Biochemist: The starting design is a nanobody, numbered sequentially along its chain: QVQLQESGGGLVQAGGSLRLSCAASGSVSSIATMGWYRQAPGKQRELVAVIEAGYIHYADSVKGRFTISRDNAKNTVYLQMDSLRPEDTAVYYCNAILIDDAEIKYWGQGTQVTVSS
Its target is a bacterial Phage-Barnase-EndoU-ColicinE5/D-RelE like nuclease 3 domain-containing protein: MFKVKDPRGITVSLSRVCWNNHIIPEHPIMKHFHKEIKQTLEDPDCIFQSKISKTSHLYFRGHTHFKYGHFYLLVVVEIKVHHGYVKTSFPVYNLSKGGELLWKKD

Predicted complex (target, then binder):
């Protein structure tokens, strides 16, 4: 569906298969937040390493939506060499609590 | 890791009500999403209802009849099922997804709901 660069220079892609077969069926609210996934990858508030998978990076960004209000969006990215692939995304109350901080917006 | 324990299933007549409960234990502070799925014999497991950061979604087949709610203090999610129909007969599974590894879906063992005509 798209490719973008994150603030570290990593190219991250979201496939149509991931969107249609994983994100939407499991997290139906995400049908309204396609743009917010892109924004979160390009301009995250912070990125953490997953405690469970060392190749998974957790991108977080706060959003304000005219209809759905304020929320934080998690985008989970699998890092392979110099490319990232979106695995899933959904809104969250809380940030990750114990993964290594990899990047933070100044 | 989390463990999920469902309760509240049983046999009920059409038009009746049941309330399912799912208690979470373990790493409960990492839980991002809780929800309910169901599986009828010979069918694939389908999403019934889910709560994600306060946003609630229902399958079209249950809208207006089922209500999901979450008690964060008890780490418990509920499914109130009203106006039950025979086609609601299924094993109902509680589901949780953790922030740190959203690729892993945690499931309870399931509770049978049988709706007789």
């Amino acid at each position: 569906m798209f490719k973008v660069k994150d603030p570290r220079g990593i190219t991250v892609s979201l496939s149509r298969v991931c969107w249609n077969n994983h994100i939407i069926p499991e997290h139906p609210i995400m049908k309204h937040f396609h743009k917010e996934i892109k924004q979160t990858l390009e301009d995250p508030d912070c990125i953490f390493q997953s405690k469970i998978s060392k190749t998974s990076h957790l991108y977080f960004r706060g959003h304000t939506h005219f209809k759905y209000g304020h929320f934080y969006l998690l985008v989970v990215v699998e890092i392979k060499v110099h490319h990232g692939y979106v695995k899933t995304s959904f809104p969250v109350y809380n940030l990750s609590k114990g993964g290594e901080l990899l990047w933070k917006k100044d | 890791q989390v463990q999920l324990q469902e309760s509240g299933g049983g046999l009920v007549q059409a038009g009746g009500s049941l309330r399912l409960s799912c208690a979470a234990s373990g790493s409960v502070s990492s839980i991002a999403t809780m929800g309910w799925y169901r599986q009828a014999p010979g069918k694939q497991r389908e999403l019934v209802a889910v709560i994600e950061a306060g946003y609630i979604h229902y399958a079209d087949s249950v809208k207006g009849r089922f209500t999901i709610s979450r008690d964060n203090a008890k780490n418990t999610v509920y499914l109130q099922m009203d106006s039950l129909r025979p086609e609601d007969t299924a094993v109902y599974y509680c589901n949780a997804i953790l922030i740190d590894d959203a690729e892993i879906k945690y499931w309870g063992q399931g509770t049978q709901v049988t709706v007789s005509s």
How do they sit together?

Structural biologist: CDR2 lies across target H27 to I29, Y68, F71 and P91 to Y93. CDR3 covers target F60, F90 and the loops around K51 and S96, and forms salt bridges with target E26, K51 and K87. All the structures and outcomes here come from a computer model, so they are plausible but untested.

Biochemist: What does V28T do in CDR1?

Structural biologist: Binder V28 has no lasting contact with the target. With threonine, predicted binding is stronger, and this design becomes the incumbent. T28 makes no lasting contact either, but binder T33 now rests on target F90, and binder D100 gains a backbone hydrogen bond with target K51. The benefit is presumably indirect.

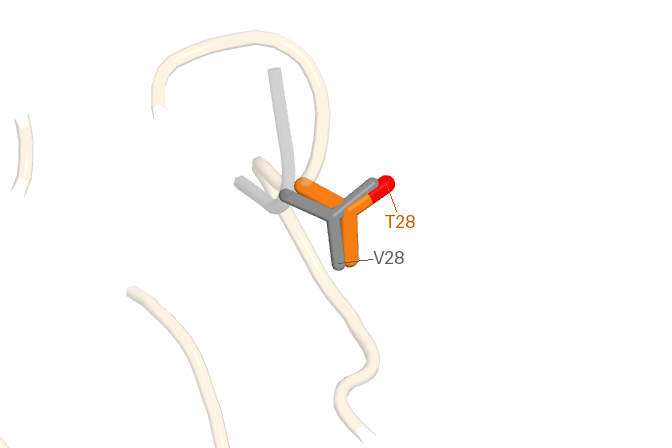
V28T, with the old side chain gray and the new one orange; target residues, blue in these close-ups, are too distant to appear. Throughout, dashed lines are the polar contacts of just the one model drawn; the text counts only contacts that most of the models share.

Biochemist: And A32I, in the same loop?

Structural biologist: The alanine only grazes target F90 and V92. The design is much less likely to bind, by the model. Isoleucine reaches F90, but binder T33 loses that ring and binder E52 leaves target P91, so the added bulk may displace its neighbours.

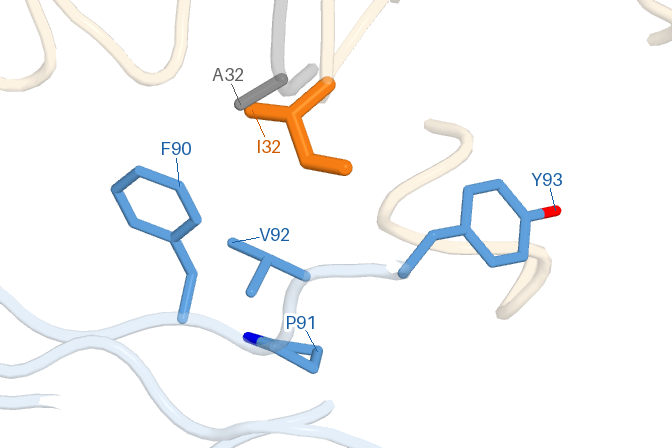
A32I beside target F90, P91, V92 and Y93.

Biochemist: What about D101E in CDR3?

Structural biologist: The aspartate lies against target I52. Glutamate is superior by the score and is carried forward. It keeps that contact, and binder E103 now touches I52 too. The longer side chain may let the loop settle more comfortably there.

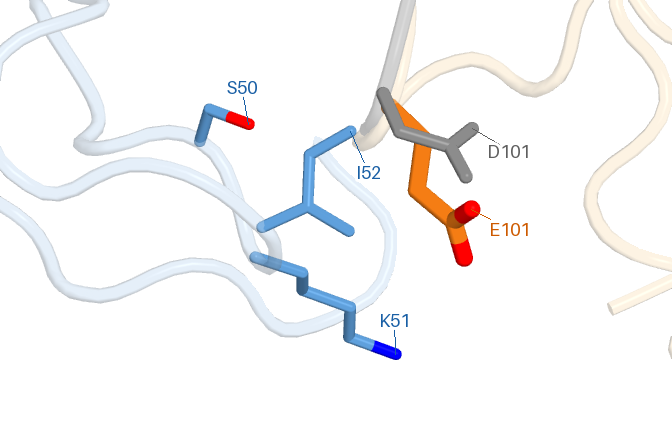
D101E near target S50, K51 and I52.

Biochemist: Next door, how does D100T fare?

Structural biologist: Binder D100 hydrogen-bonds through its backbone to target S50 and K51, and also bonds to target S96 and the backbone of K97 and G98. Predicted binding is far weaker with threonine, which merely brushes these residues. The carboxylate probably ties the two target loops to CDR3 in a way a neutral side chain cannot.

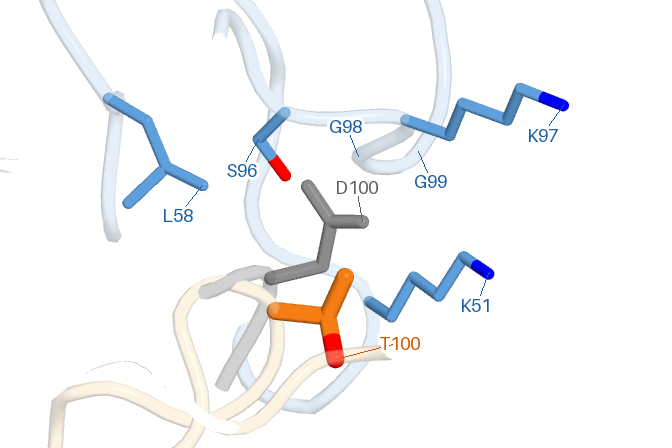
D100T among target K51, L58 and S96 to G99.

Biochemist: What happens with A53V in CDR2?

Structural biologist: The alanine nestles against target P91, V92 and Y93. This design is greatly inferior by the score. Valine keeps those contacts and adds a backbone hydrogen bond to Y93, but binder Y55 loses its hold on target Y68's backbone and on F71. A branched side chain seems to push its neighbour out of place.

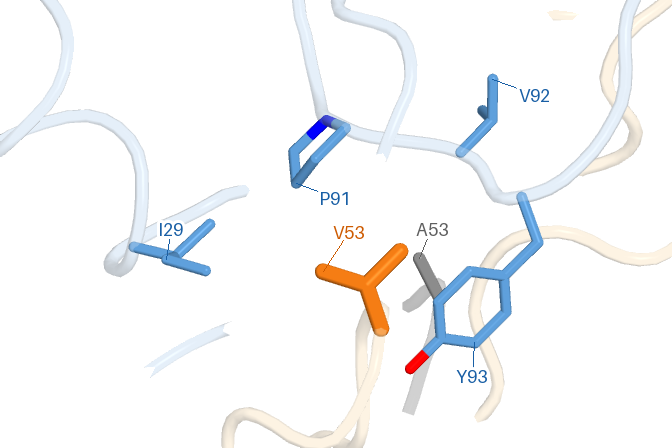
A53V with target I29, P91, V92 and Y93.

Biochemist: And Y55W?

Structural biologist: The tyrosine sits among target I29, Y68, F71 and P91, with a hydrogen bond to the Y68 backbone. Predicted binding is essentially unchanged, so the incumbent stays. Tryptophan gives up the bond but also reaches target F33, which may be an even trade.

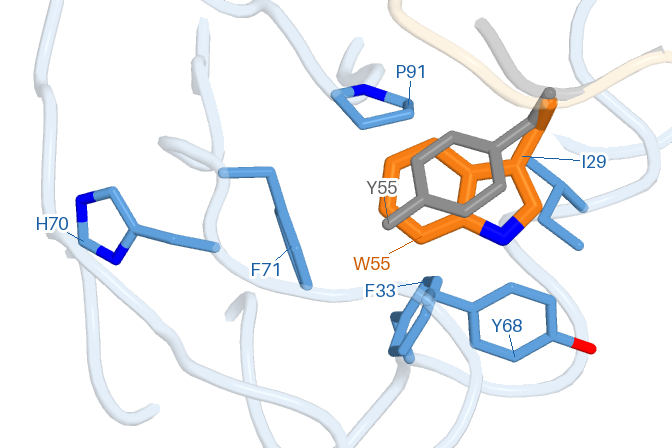
Y55W among target I29, F33, Y68, H70, F71 and P91.

Biochemist: How about A53Y?

Structural biologist: This again replaces the methyl group lying on target P91 to Y93. By the model, the design is far less likely to bind. Tyrosine reaches target F71 and bonds to the H70 backbone, while binder Y55 loses F71 and P91. The two rings appear to compete for one surface.

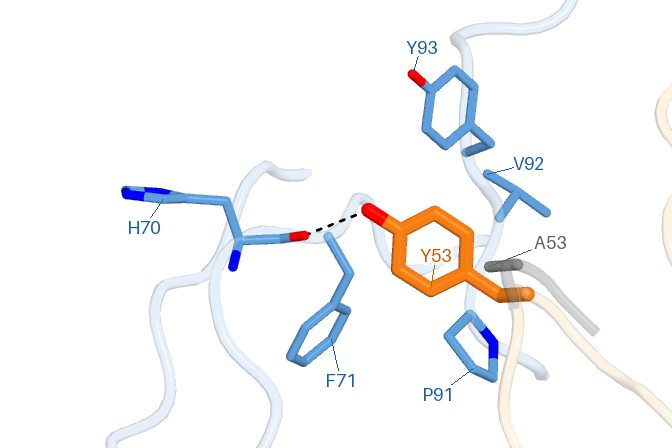
A53Y near target H70, F71 and P91 to Y93.

Biochemist: What does I99V do to CDR3?

Structural biologist: The isoleucine touches target F60, V92, N94, L95 and K97. Predicted binding is weaker with valine. It retains F60 and V92 and meets target S96, but loses the rest, and binder D100 loses its backbone bonds to target S50 and K51. Valine may be too short to seat the loop.

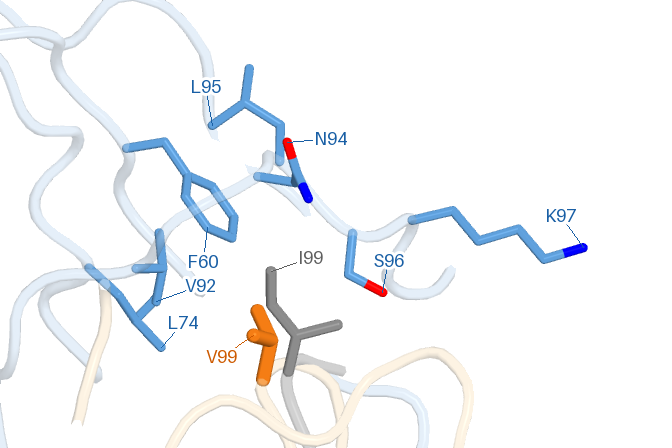
I99V beside target F60, L74, V92 and N94 to K97.

Biochemist: And A102I?

Structural biologist: The alanine rests on target F90. Isoleucine is inferior by the score. It adds target L74 and V76, yet binder D100's backbone bonds to target S50 and K51 disappear. The extra hydrophobic contact probably comes at the cost of shifting the loop.

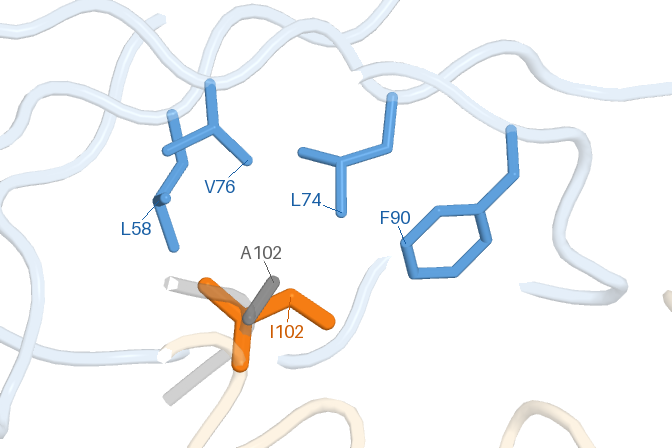
A102I facing target L58, L74, V76 and F90.

Biochemist: What about a charge in CDR2, with A53D?

Structural biologist: The alanine's partners are still target P91, V92 and Y93. Predicted binding becomes much weaker. Aspartate loses P91 and gains no hydrogen bond, so a charge probably sits uncompensated against a largely nonpolar patch.

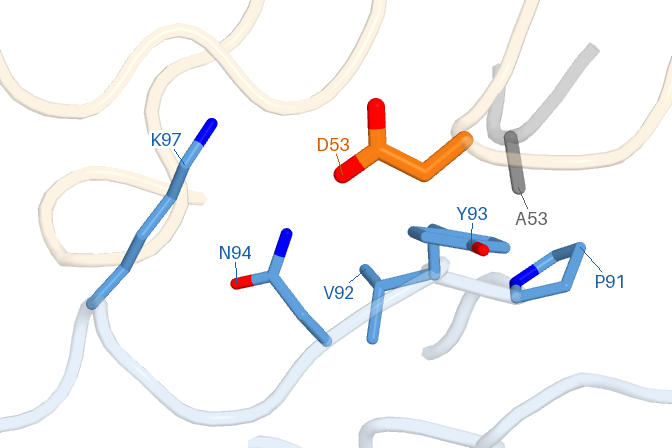
A53D near target P91 to N94 and K97.

Biochemist: How does E103M turn out?

Structural biologist: In the incumbent, this glutamate hydrogen-bonds to target S50 and S56 and leans on I52. With methionine, the design is less likely to bind, by the model. The side chain moves to target K87 and T88, and the loss of the serine bonds is the likely cost.

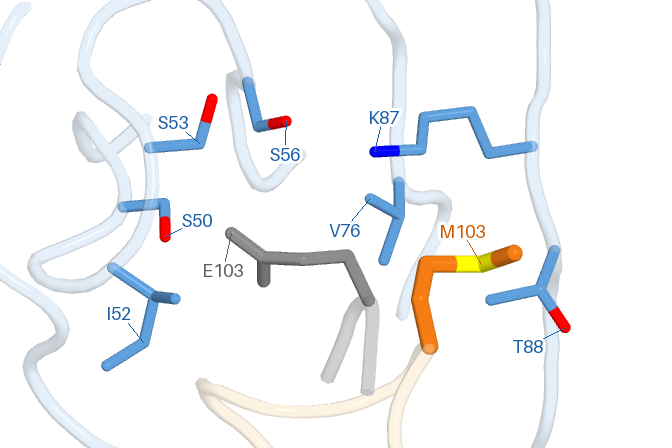
E103M with target S50, I52, S53, S56, V76, K87 and T88.

Biochemist: And E52Q in CDR2?

Structural biologist: Binder E52 hydrogen-bonds to target H27 and lies against both it and P91. The two designs are about level by the score, and glutamate stays. Glutamine makes the same contacts, suggesting that the charge itself matters little.

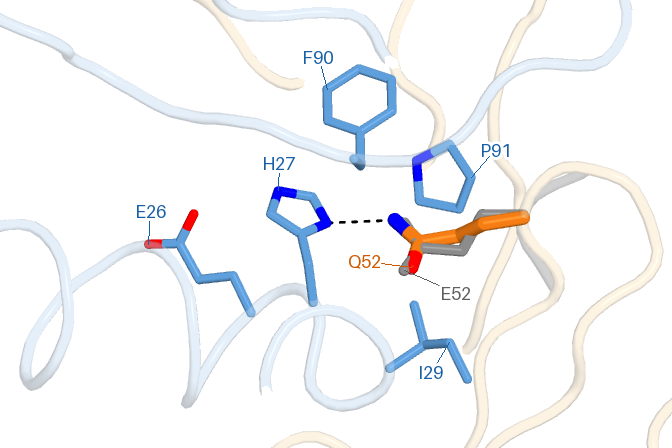
E52Q near target E26, H27, I29, F90 and P91.

Biochemist: What does A53S do?

Structural biologist: It adds a hydroxyl to the methyl group facing target P91 to Y93. The design is far inferior by the score. Serine bonds to the backbone of P91 and Y93, but neither it nor binder E52 now packs against P91. With valine, tyrosine and aspartate also faring badly, this site seems to need something both small and nonpolar.

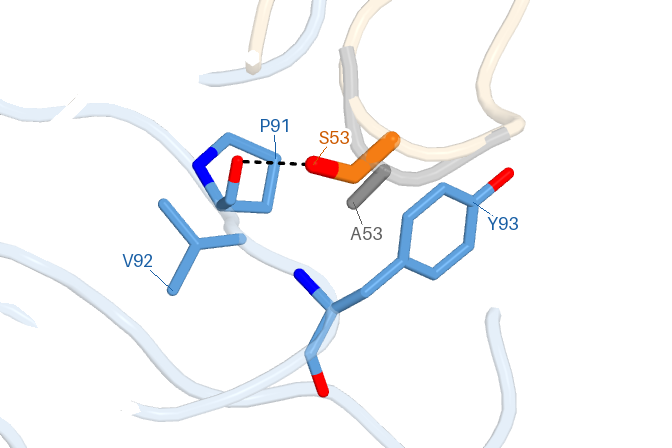
A53S against target P91, V92 and Y93.

Biochemist: And D100G?

Structural biologist: The aspartate links target S50 and K51 with S96 to G98. Without it, predicted binding is far weaker. Glycine only skims target S96, and even the backbone bonds vanish. As with threonine, this suggests that the carboxylate holds the whole arrangement in place.

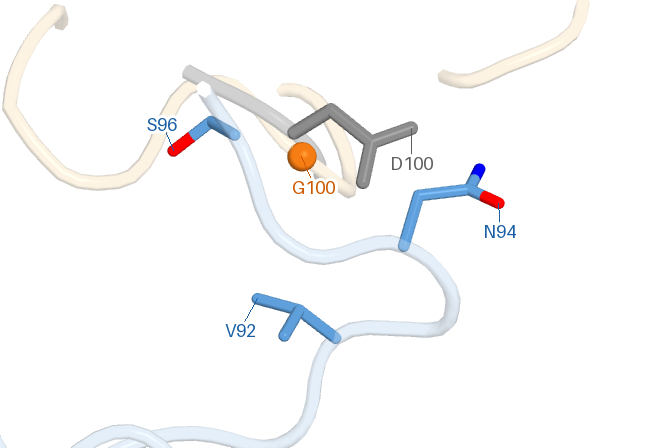
D100G near target V92, N94 and S96, with the old binder laid onto the new pose.

Biochemist: What about E103Y?

Structural biologist: This replaces the glutamate bonded to target S50 and S56, next to I52. The model makes this design much less likely to bind. Tyrosine finds no stable partner, and binder D100 loses its backbone bond with target K51. Like methionine, it apparently cannot stand in for the carboxylate.

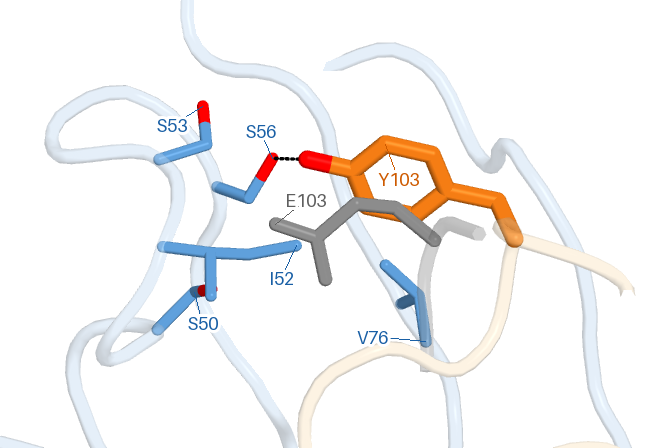
E103Y near target S50, I52, S53, S56 and V76.

Biochemist: How does H57S fare in CDR2?

Structural biologist: The histidine rests on target P28. Predicted binding is stronger with serine, making this the incumbent. P28 stays in contact, while framework L47 gains target E26 and binder E52 gains target I29, though binder A53 loses target Y93. A smaller residue may let this side of the nanobody come closer.

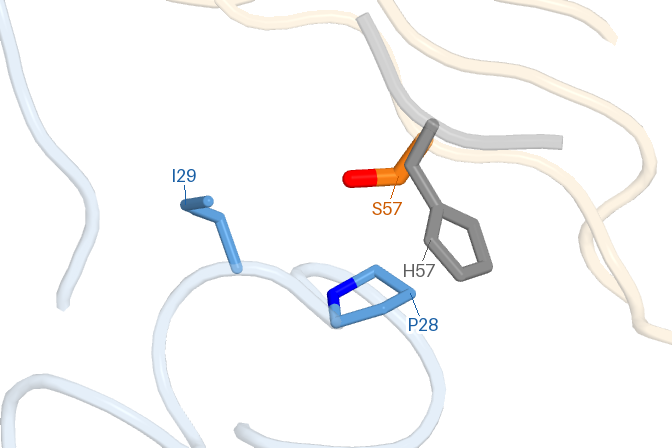
H57S beside target P28 and I29.

Biochemist: And I99L?

Structural biologist: Here the isoleucine contacts target F60, V92, L95 and K97. The design is about as likely to bind, by the model, so isoleucine remains. Leucine trades L95 for target N94 and S96 and keeps the others. Given the result with valine, size seems to matter more than branching.

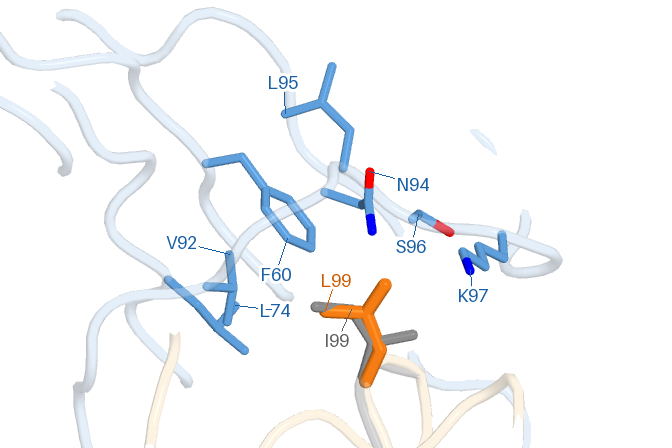
I99L beside target F60, L74, V92 and N94 to K97.

Biochemist: What does S30Q do in CDR1?

Structural biologist: The serine hardly reaches target K97. Predicted binding is much the same, and the incumbent stands. Glutamine only grazes target K51 and K97, so this position is probably peripheral.

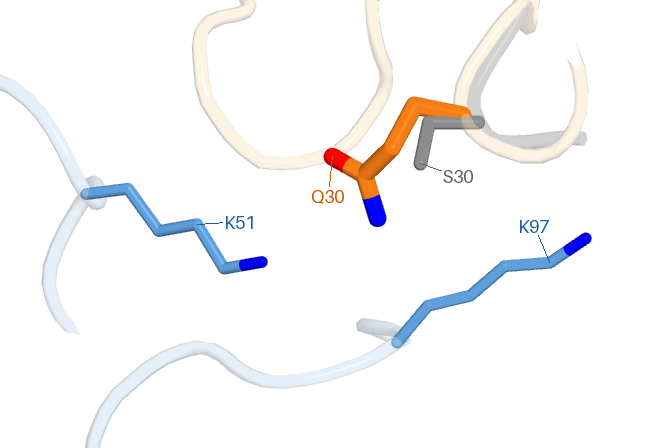
S30Q near target K51 and K97.

Biochemist: Which design is best overall?

Structural biologist: The one carrying V28T+D101E+H57S, which is far superior to the start by the score and has a confidently predicted interface.
Its sequence is: QVQLQESGGGLVQAGGSLRLSCAASGSTSSIATMGWYRQAPGKQRELVAVIEAGYISYADSVKGRFTISRDNAKNTVYLQMDSLRPEDTAVYYCNAILIDEAEIKYWGQGTQVTVSS

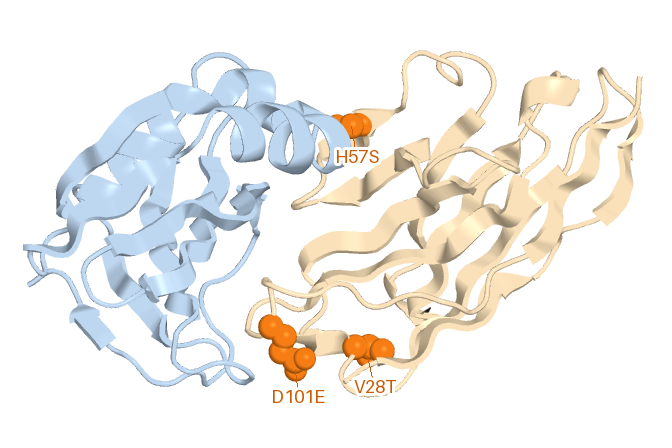
The final complex, with the target pale blue, the binder pale orange and the side chains that differ from the start as orange spheres.

Biochemist: So what does this target want from a binder?

Structural biologist: In CDR3, the predictions favor aspartate at binder position 100, bridging the target's K51 and S96 loops, and glutamates at 101 and 103 around target I52, the latter bonding to S50. Position 99 suits isoleucine or leucine against target F60 and V92.

In CDR2, they favor alanine at 53 on target P91 and V92, tyrosine or tryptophan at 55 by target Y68 and F71, glutamate or glutamine at 52 for target H27, and serine over histidine at 57. Threonine at 28 in CDR1 seems to help indirectly.

They argue against removing the carboxylate at 100 or 103, shortening 99, adding bulk or polarity at 53, and crowding target F90 with isoleucine at 32 or 102. In these models, a new contact seldom pays when it disturbs its neighbours.